Q: The target is a putative endonuclease with this sequence: MPSDERPWFLYLIECRDGSYYAGITNDLDARYRAHVDGKGARYTRSHPPLRLLGSKSYPDRAAASRAEWEIKQLPKAKKPGFLTP

The starting minibinder is: WEQFYFEIDANSPEESIREDAEFLRSQGASEAEIREFERRARRVARRNGPPANAEFDFRIRRA

Here is the predicted structure of the unmutated complex.
């Protein structure tokens, strides 16, 4: 069985300057709030978040990490589509 | 307590750690907390390797 201990999420943030930030977490609400408050990562401290574009769940951290690597390789225009079913 | 998240740049781990430590210092972290942050960050950077994202969270005590 895949791990069900806790799900991990890949998420994509649109920043106010139009750029995108991708990350993973096991607590999406807490992590997004941290980004908004300037406590989430160096990038989003310099590029304030505008909105959460989307997220996708994964069974464990390893799967989410692989997905994060994949989304980071995509052109900006293709990143939101990565999160749709 | 105040929780922060960090992403260690696998291509420039020492520079990334130094910048994040300075940020934590600006947020009121003690020198003991800075030493612990740096120890954990270096461990995370070694274990993840390039091009892996090396993210972790760190808490500091607010006065």
């Amino acid at each position: 069985m895949p791990s069900d201990e806790r799900p991990w999420f890949l998420y994509l943030i649109e920043c106010r300057d139009g750029s995108y930030y991708a990350g993973i977490t096991n607590d999406l609400d807490a992590r997004y709030r941290a980004h908004v408050d300037g406590k989430g990562a160096r990038y989003t401290r310099s590029h304030p978040p505008l909105r959460l574009l989307g997220s996708k769940s994964y069974p464990d951290r390893a799967a989410a990490s692989r997905a994060e690597w994949e989304i980071k390789q995509l052109p900006k225009a293709k990143k939101p589509g990565f999160l749709t079913p | 307590w105040e929780q922060f998240y960090f992403e260690i740049d696998a291509n420039s781990p020492e520079e990334s750690i130094r910048e994040d430590a300075e940020f934590l210092r600006s947020q009121g972290a003690s020198e003991a907390e800075i030493r612990e942050f740096e120890r954990r960050a270096r461990r995370v950077a070694r274990r993840n390797g390039p091009p892996a994202n090396a993210e972790f969270d760190f808490r500091i005590r607010r006065a």

Every gain, loss or lack of change discussed here, like every structure, is computed rather than measured.

What does Tyr5→Phe do in the binder's first strand?

A: Predicted affinity stays about the same, so the baseline stands. Both rings lie against target Arg31 and Gly40, and the backbone hydrogen bond to Lys39 persists. Without the hydroxyl, the ring trades target Ala34 for His35 and Ala41, while binder Glu55 loses its salt bridge to Arg31.

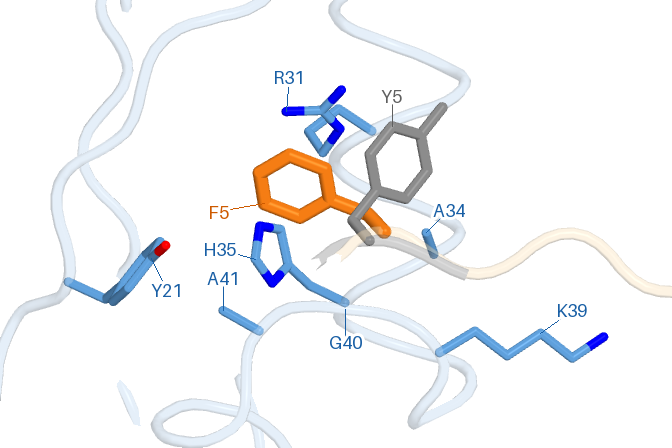
Tyr5→Phe, with the old side chain gray, the new one orange, and target residues including Arg31, His35 and Lys39 blue. Throughout, dashed lines are the polar contacts of just the one model drawn; the text goes by what most predictions agree on, which may be fewer bonds.

Q: What about Phe4→Val/Glu7→Arg on that strand?

A: This variant ranks worse and has no reliable placement. In the baseline, Phe4 rests on target Lys39, while Glu7 hydrogen-bonds to target Tyr21 and pairs with Lys72. Shrinking the first side chain or reversing the second's charge could each be responsible.

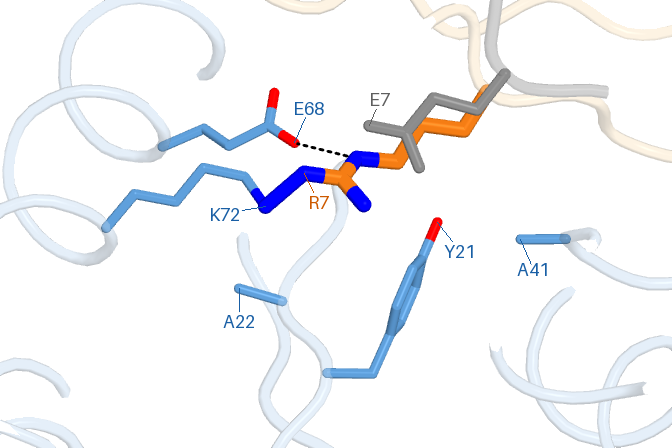
Glu7→Arg with target Tyr21, Glu68 and Lys72.

Q: And Gln3→Glu/Tyr5→Phe?

A: Computed binding goes up, making this the baseline. Phe5 settles as it does alone, and the salt bridge to target Arg31 passes from binder Glu55 to Asp57. Since Phe5 alone is neutral, Glu3 appears to matter, at least in this pairing. Like glutamine, it only grazes target Lys39, but its negative charge may suit that positive neighborhood.

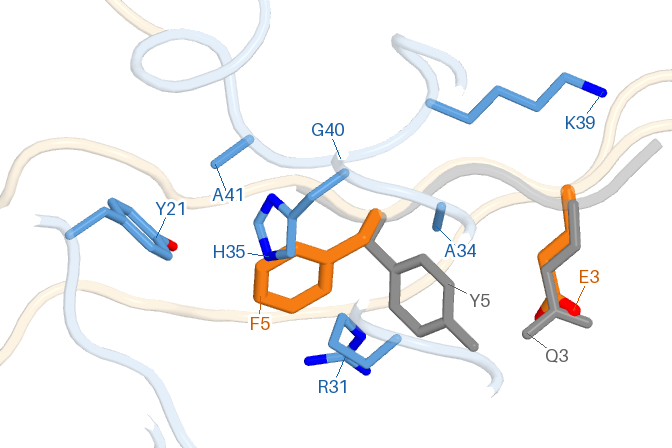
Gln3→Glu/Tyr5→Phe with target Arg31, His35 and Lys39.

Q: How does Glu7→Asp fare?

A: It is predicted to bind more weakly, and its pose is uncertain. Aspartate keeps the charge but is one carbon shorter, so it may struggle to reach target Tyr21 and Lys72, which glutamate engages together.

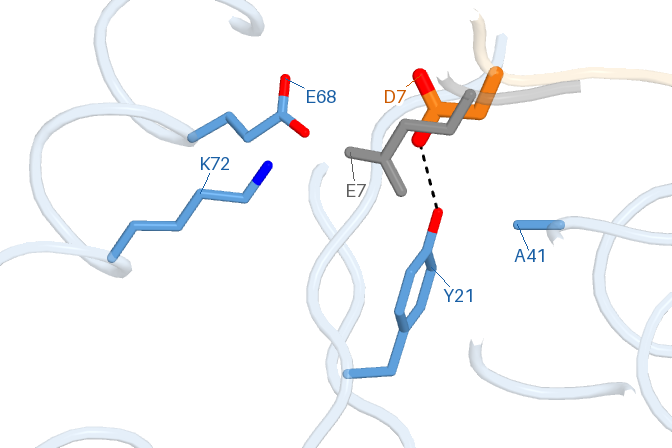
Glu7→Asp with target Tyr21, Glu68 and Lys72.

Q: What happens with Asp20→His in the binder's first helix?

A: Predicted affinity decreases sharply, with no dependable model of the complex. Asp20 forms salt bridges with target Arg42 and Arg45. Histidine is bulkier and mostly uncharged, so it probably cannot replace a carboxylate beside those arginines.

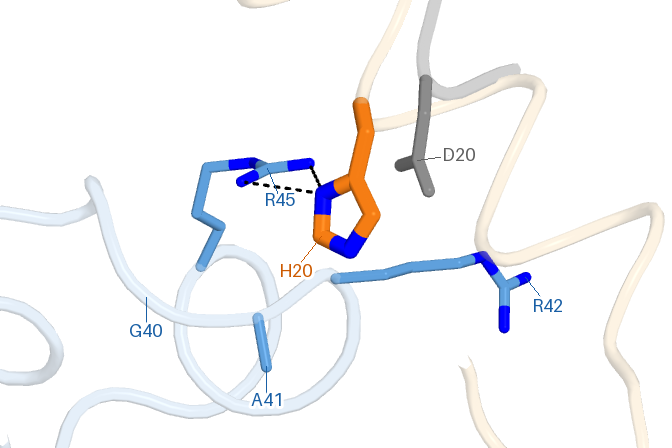
Asp20→His with target Arg42 and Arg45.

Q: What about Phe5→Tyr/Pro51→Met, in the first strand and a loop?

A: The pair ranks worse, and its contacts cannot be read with confidence. It restores the hydroxyl to a ring lying against target His35 and Ala41, and removes a proline that may stiffen the binder's loop. The earlier neutral exchange at position 5 casts suspicion on Met51, without isolating it.

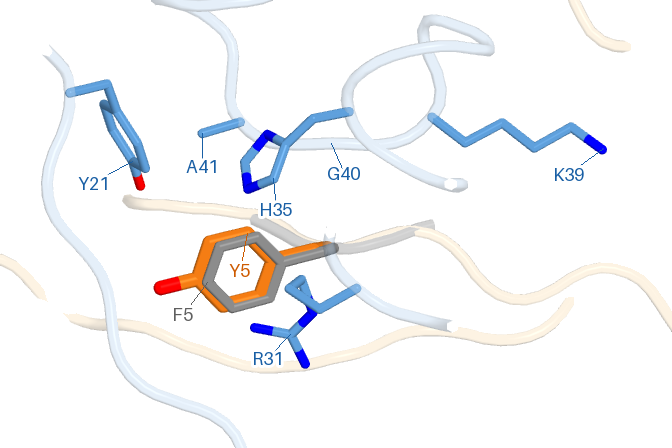
Phe5→Tyr with target Arg31, His35 and Ala41.

Q: And Ser16→Ala/Glu55→Ile, in the first helix and second strand?

A: Computed binding goes down steeply, leaving the pose unresolved. Ser16 hydrogen-bonds to target Arg42, and alanine lacks its hydroxyl. Isoleucine removes a negative charge near target Glu68, which might be expected to ease repulsion, but no benefit shows in this combination.

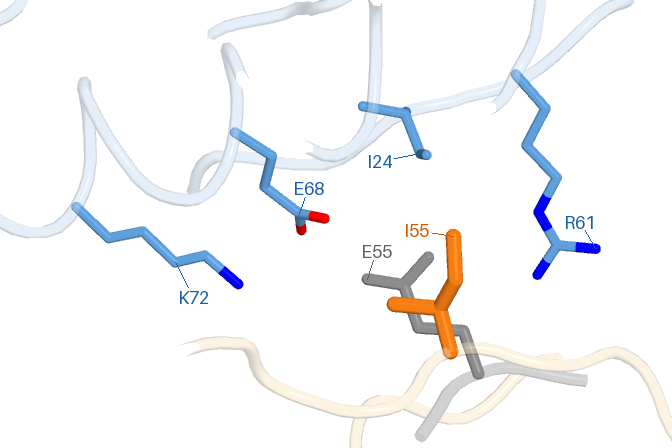
Glu55→Ile with target Ile24, Glu68 and Lys72.

Q: What does Ala45→Leu do in the binder's second helix?

A: It is predicted to bind more tightly and joins the baseline. Neither residue makes lasting contact with the target, and binder Glu7 loses its packing against target Tyr21, so the contacts do not explain the gain. Leucine might improve packing within the binder itself.

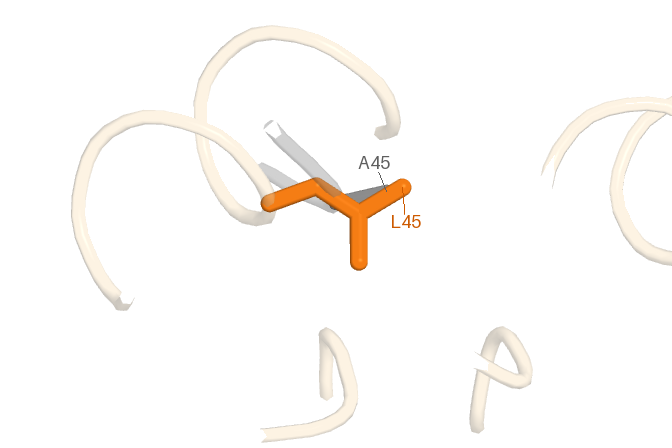
Ala45→Leu on the binder, with no target residue near enough to draw.

Q: How about Glu19→Tyr/Phe23→Trp in the first helix?

A: Computed binding is essentially unchanged, and neither mutation is adopted. Tyr19 lies against target Arg42 in place of a salt bridge, while Trp23 rests on target Arg45 as phenylalanine does. Arg42 gains a salt bridge with binder Glu15 but loses one with Asp20, along with a hydrogen bond to Ser16.

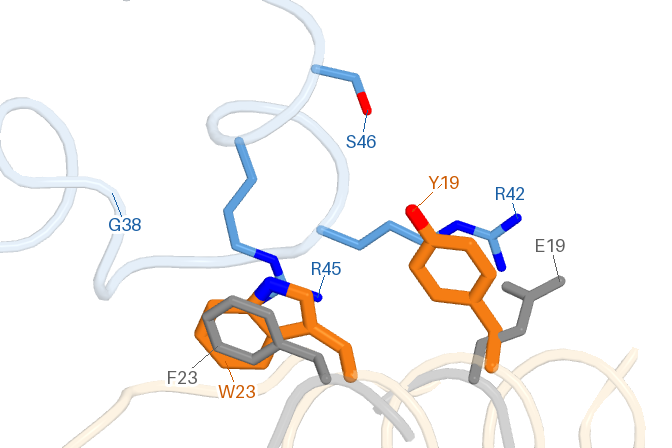
Glu19→Tyr/Phe23→Trp with target Arg42, Arg45 and Ser46.

Q: What comes of Ser16→Ala/Glu55→Lys?

A: This variant ranks far worse. Lys55 forms a salt bridge with target Glu68, but also sits near the positive target Lys72. Meanwhile Ala16 only brushes target Arg42, which loses its hydrogen bonding to position 16 and its salt bridge to binder Asp20. Either site could outweigh the new charge pair.

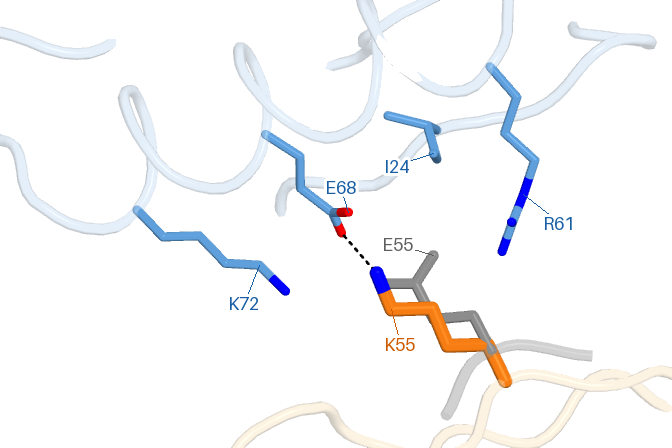
Glu55→Lys with target Arg61, Glu68 and Lys72.

Q: And Phe4→Asn in the first strand?

A: It is predicted to be very harmful. Asn4 still sits against target Lys39, so no lost partner accounts for the drop. A broad aromatic ring probably covers the hydrocarbon part of lysine better than a small amide does, and asparagine is also less suited to strands.

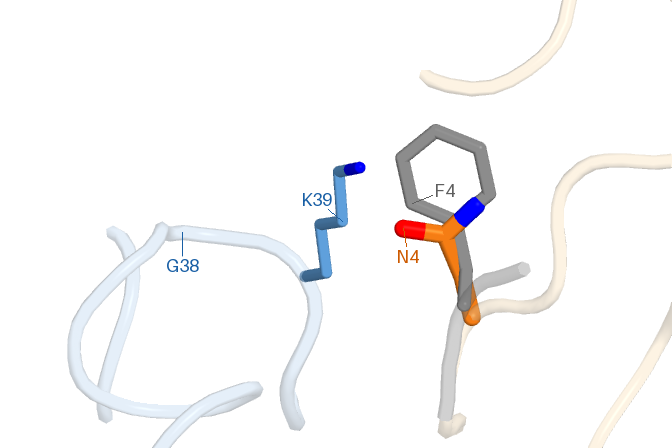
Phe4→Asn with target Gly38 and Lys39.

Q: What about Phe4→Leu/Asp57→Lys, one on each strand?

A: Predicted affinity decreases greatly, and no trustworthy pose emerges. Leucine stays hydrophobic but gives up the ring against target Lys39. Lysine puts a positive charge where Asp57 pairs with target Arg31, plausibly turning attraction into repulsion. The two effects cannot be separated.

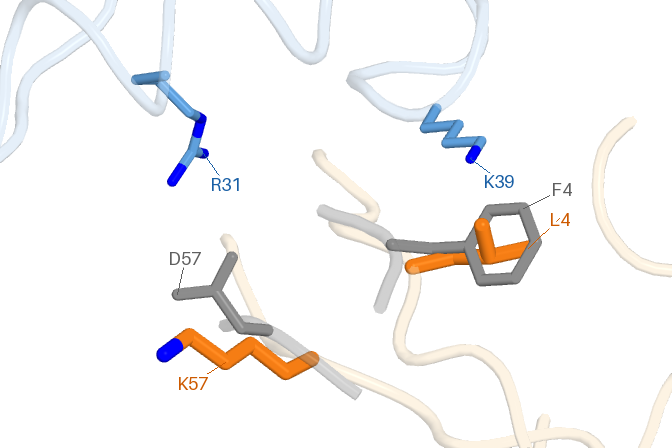
Phe4→Leu/Asp57→Lys with target Arg31 and Lys39.

Q: What does Glu19→Tyr do alone?

A: Predicted affinity increases, and this becomes the baseline. Tyrosine again replaces a salt bridge with packing against target Arg42, whose flat charged group suits an aromatic neighbor. Arg42 pairs with binder Glu15, giving up its links to Ser16 and Asp20, and binder Phe5 adds a backbone hydrogen bond to target Ala41. The comparison suggests that Trp23 cancels this benefit in the earlier pair.

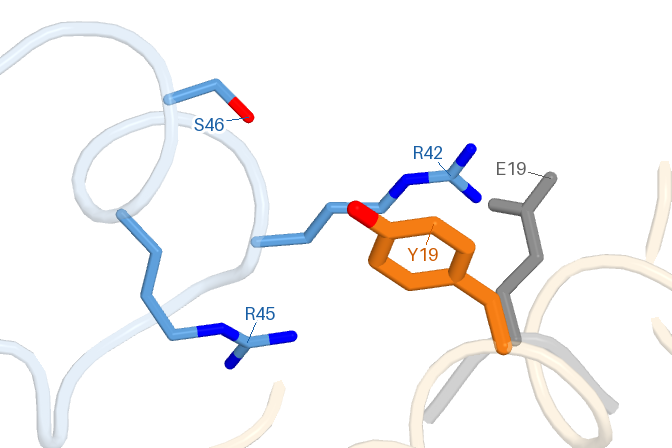
Glu19→Tyr with target Arg42, Arg45 and Ser46.

Q: How does Ser16→Ala/Tyr19→Asp compare?

A: It is predicted to bind more weakly. Position 16 now hardly meets target Arg42 as either serine or alanine. Asp19 both touches Arg42 and forms a salt bridge with it, but binder Glu15 loses its own bridge. A ring at 19 with an acid at 15 seems the better arrangement, though Ala16 may share the blame.

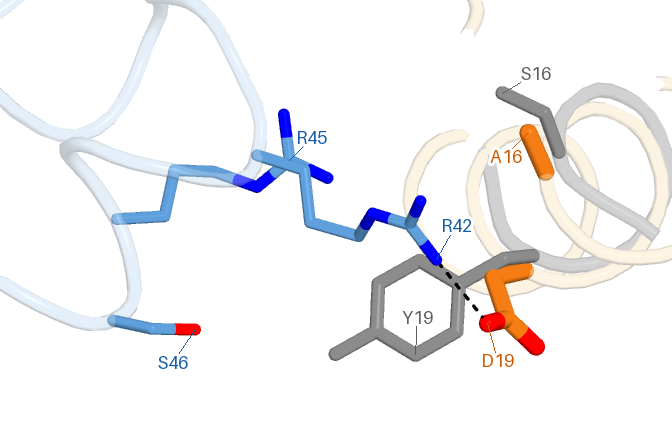
Ser16→Ala/Tyr19→Asp with target Arg42, Arg45 and Ser46.

Q: And Glu15→Asp/Asp57→His, in the first helix and second strand?

A: Computed binding goes down a long way, and the binder's placement is doubtful. Both mutations alter salt bridge partners: Glu15 pairs with target Arg42, and Asp57 with target Arg31. Shortening one acid and removing the other may disrupt both links.

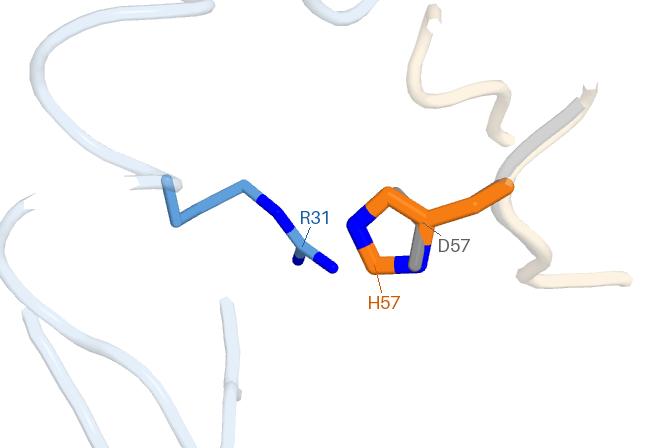
Asp57→His with target Arg31, the variant overlaid on the baseline's pose.

Q: What happens with Glu14→Arg/Glu55→Ala, in those same segments?

A: The variant ranks much worse and lacks a convincing pose. Glu14 has no persistent target contact, whereas Glu55 in this baseline pairs with target Lys72 despite lying near Glu68. Alanine cannot make that bridge, and both mutations make the binder less negative against a largely positive site, so either could contribute.

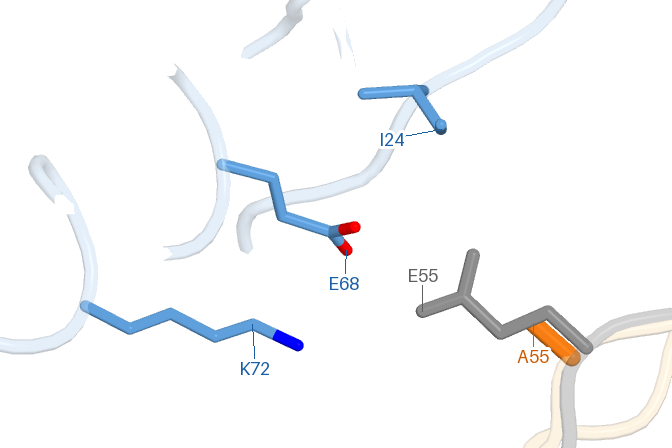
Glu55→Ala with target Ile24, Glu68 and Lys72.

Q: What about Glu15→Asp by itself?

A: It is predicted to bind far more weakly. The salt bridge to target Arg42 disappears, and Asp15 finds no stable partner on the target. With the charge unchanged, shorter reach is the likely cause, perhaps alongside aspartate's poorer fit in helices. This mutation could suffice to explain the earlier drop with His57.

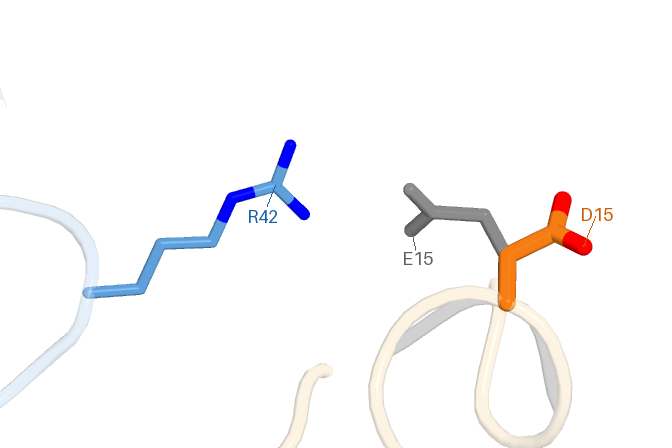
Glu15→Asp with target Arg42.

Q: And Glu2→Asp/Glu7→Tyr in the first strand?

A: Predicted affinity decreases substantially, with no clear bound arrangement. Glu2 lies along target Lys39 and forms a salt bridge with it, which a shorter acid may do less well. Tyr7 adds bulk and removes the charge that pairs with target Lys72. Neither mutation is isolated.

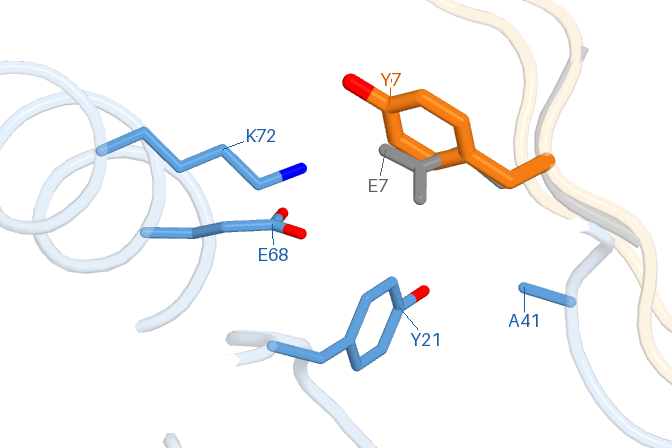
Glu7→Tyr with target Tyr21, Glu68 and Lys72, the variant overlaid on the baseline's pose.

Q: Which design ranks best overall?

A: The one carrying Gln3→Glu/Tyr5→Phe/Glu19→Tyr/Ala45→Leu. It ranks far better than the start, and its interface is predicted with confidence.

Its sequence is: WEEFFFEIDANSPEESIRYDAEFLRSQGASEAEIREFERRARRVLRRNGPPANAEFDFRIRRA

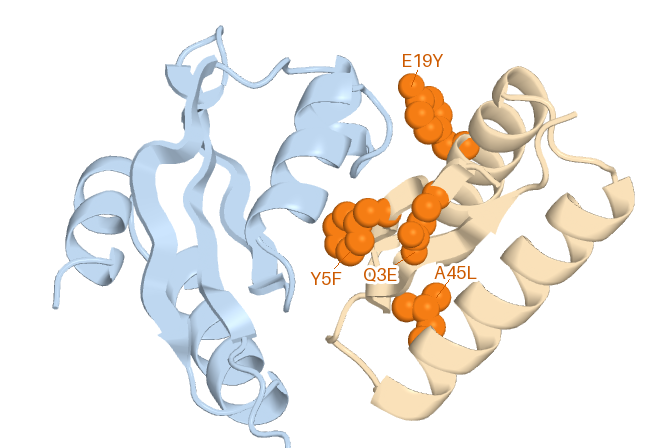
The whole final complex, with the target pale blue, the binder pale orange and side chains that differ from the start as orange spheres.

Q: What does this target want from a binder?

A: The predictions favor acids and aromatic rings set against the target's lysines and arginines. On the binder's first strand, Glu2 and Phe4 engage target Lys39. Phe5 lies against target Arg31, His35, Gly40 and Ala41, with backbone hydrogen bonds to Lys39 and Ala41. Position 7 favors glutamate, apparently long enough to reach both target Tyr21 and Lys72.

On the first helix, the favored arrangement is a long acid at 15 and tyrosine at 19 for target Arg42, with Asp20 and Phe23 offering a similar acid and ring to target Arg45. On the second strand, Glu55 pairs with target Lys72 and Asp57 with target Arg31, although their importance is inferred only from combined mutations. Binder Glu3 and Leu45 are favored despite little or no direct contact.

The predictions argue against shortening Glu7 or Glu15, replacing Asp20 with histidine, or putting a small polar residue at position 4. Every variant that swaps an acid for lysine or arginine also ranks worse, though always with a second mutation present. A new salt bridge is not enough by itself: the predictions appear to favor one that fits the surrounding charges and preserves neighboring contacts.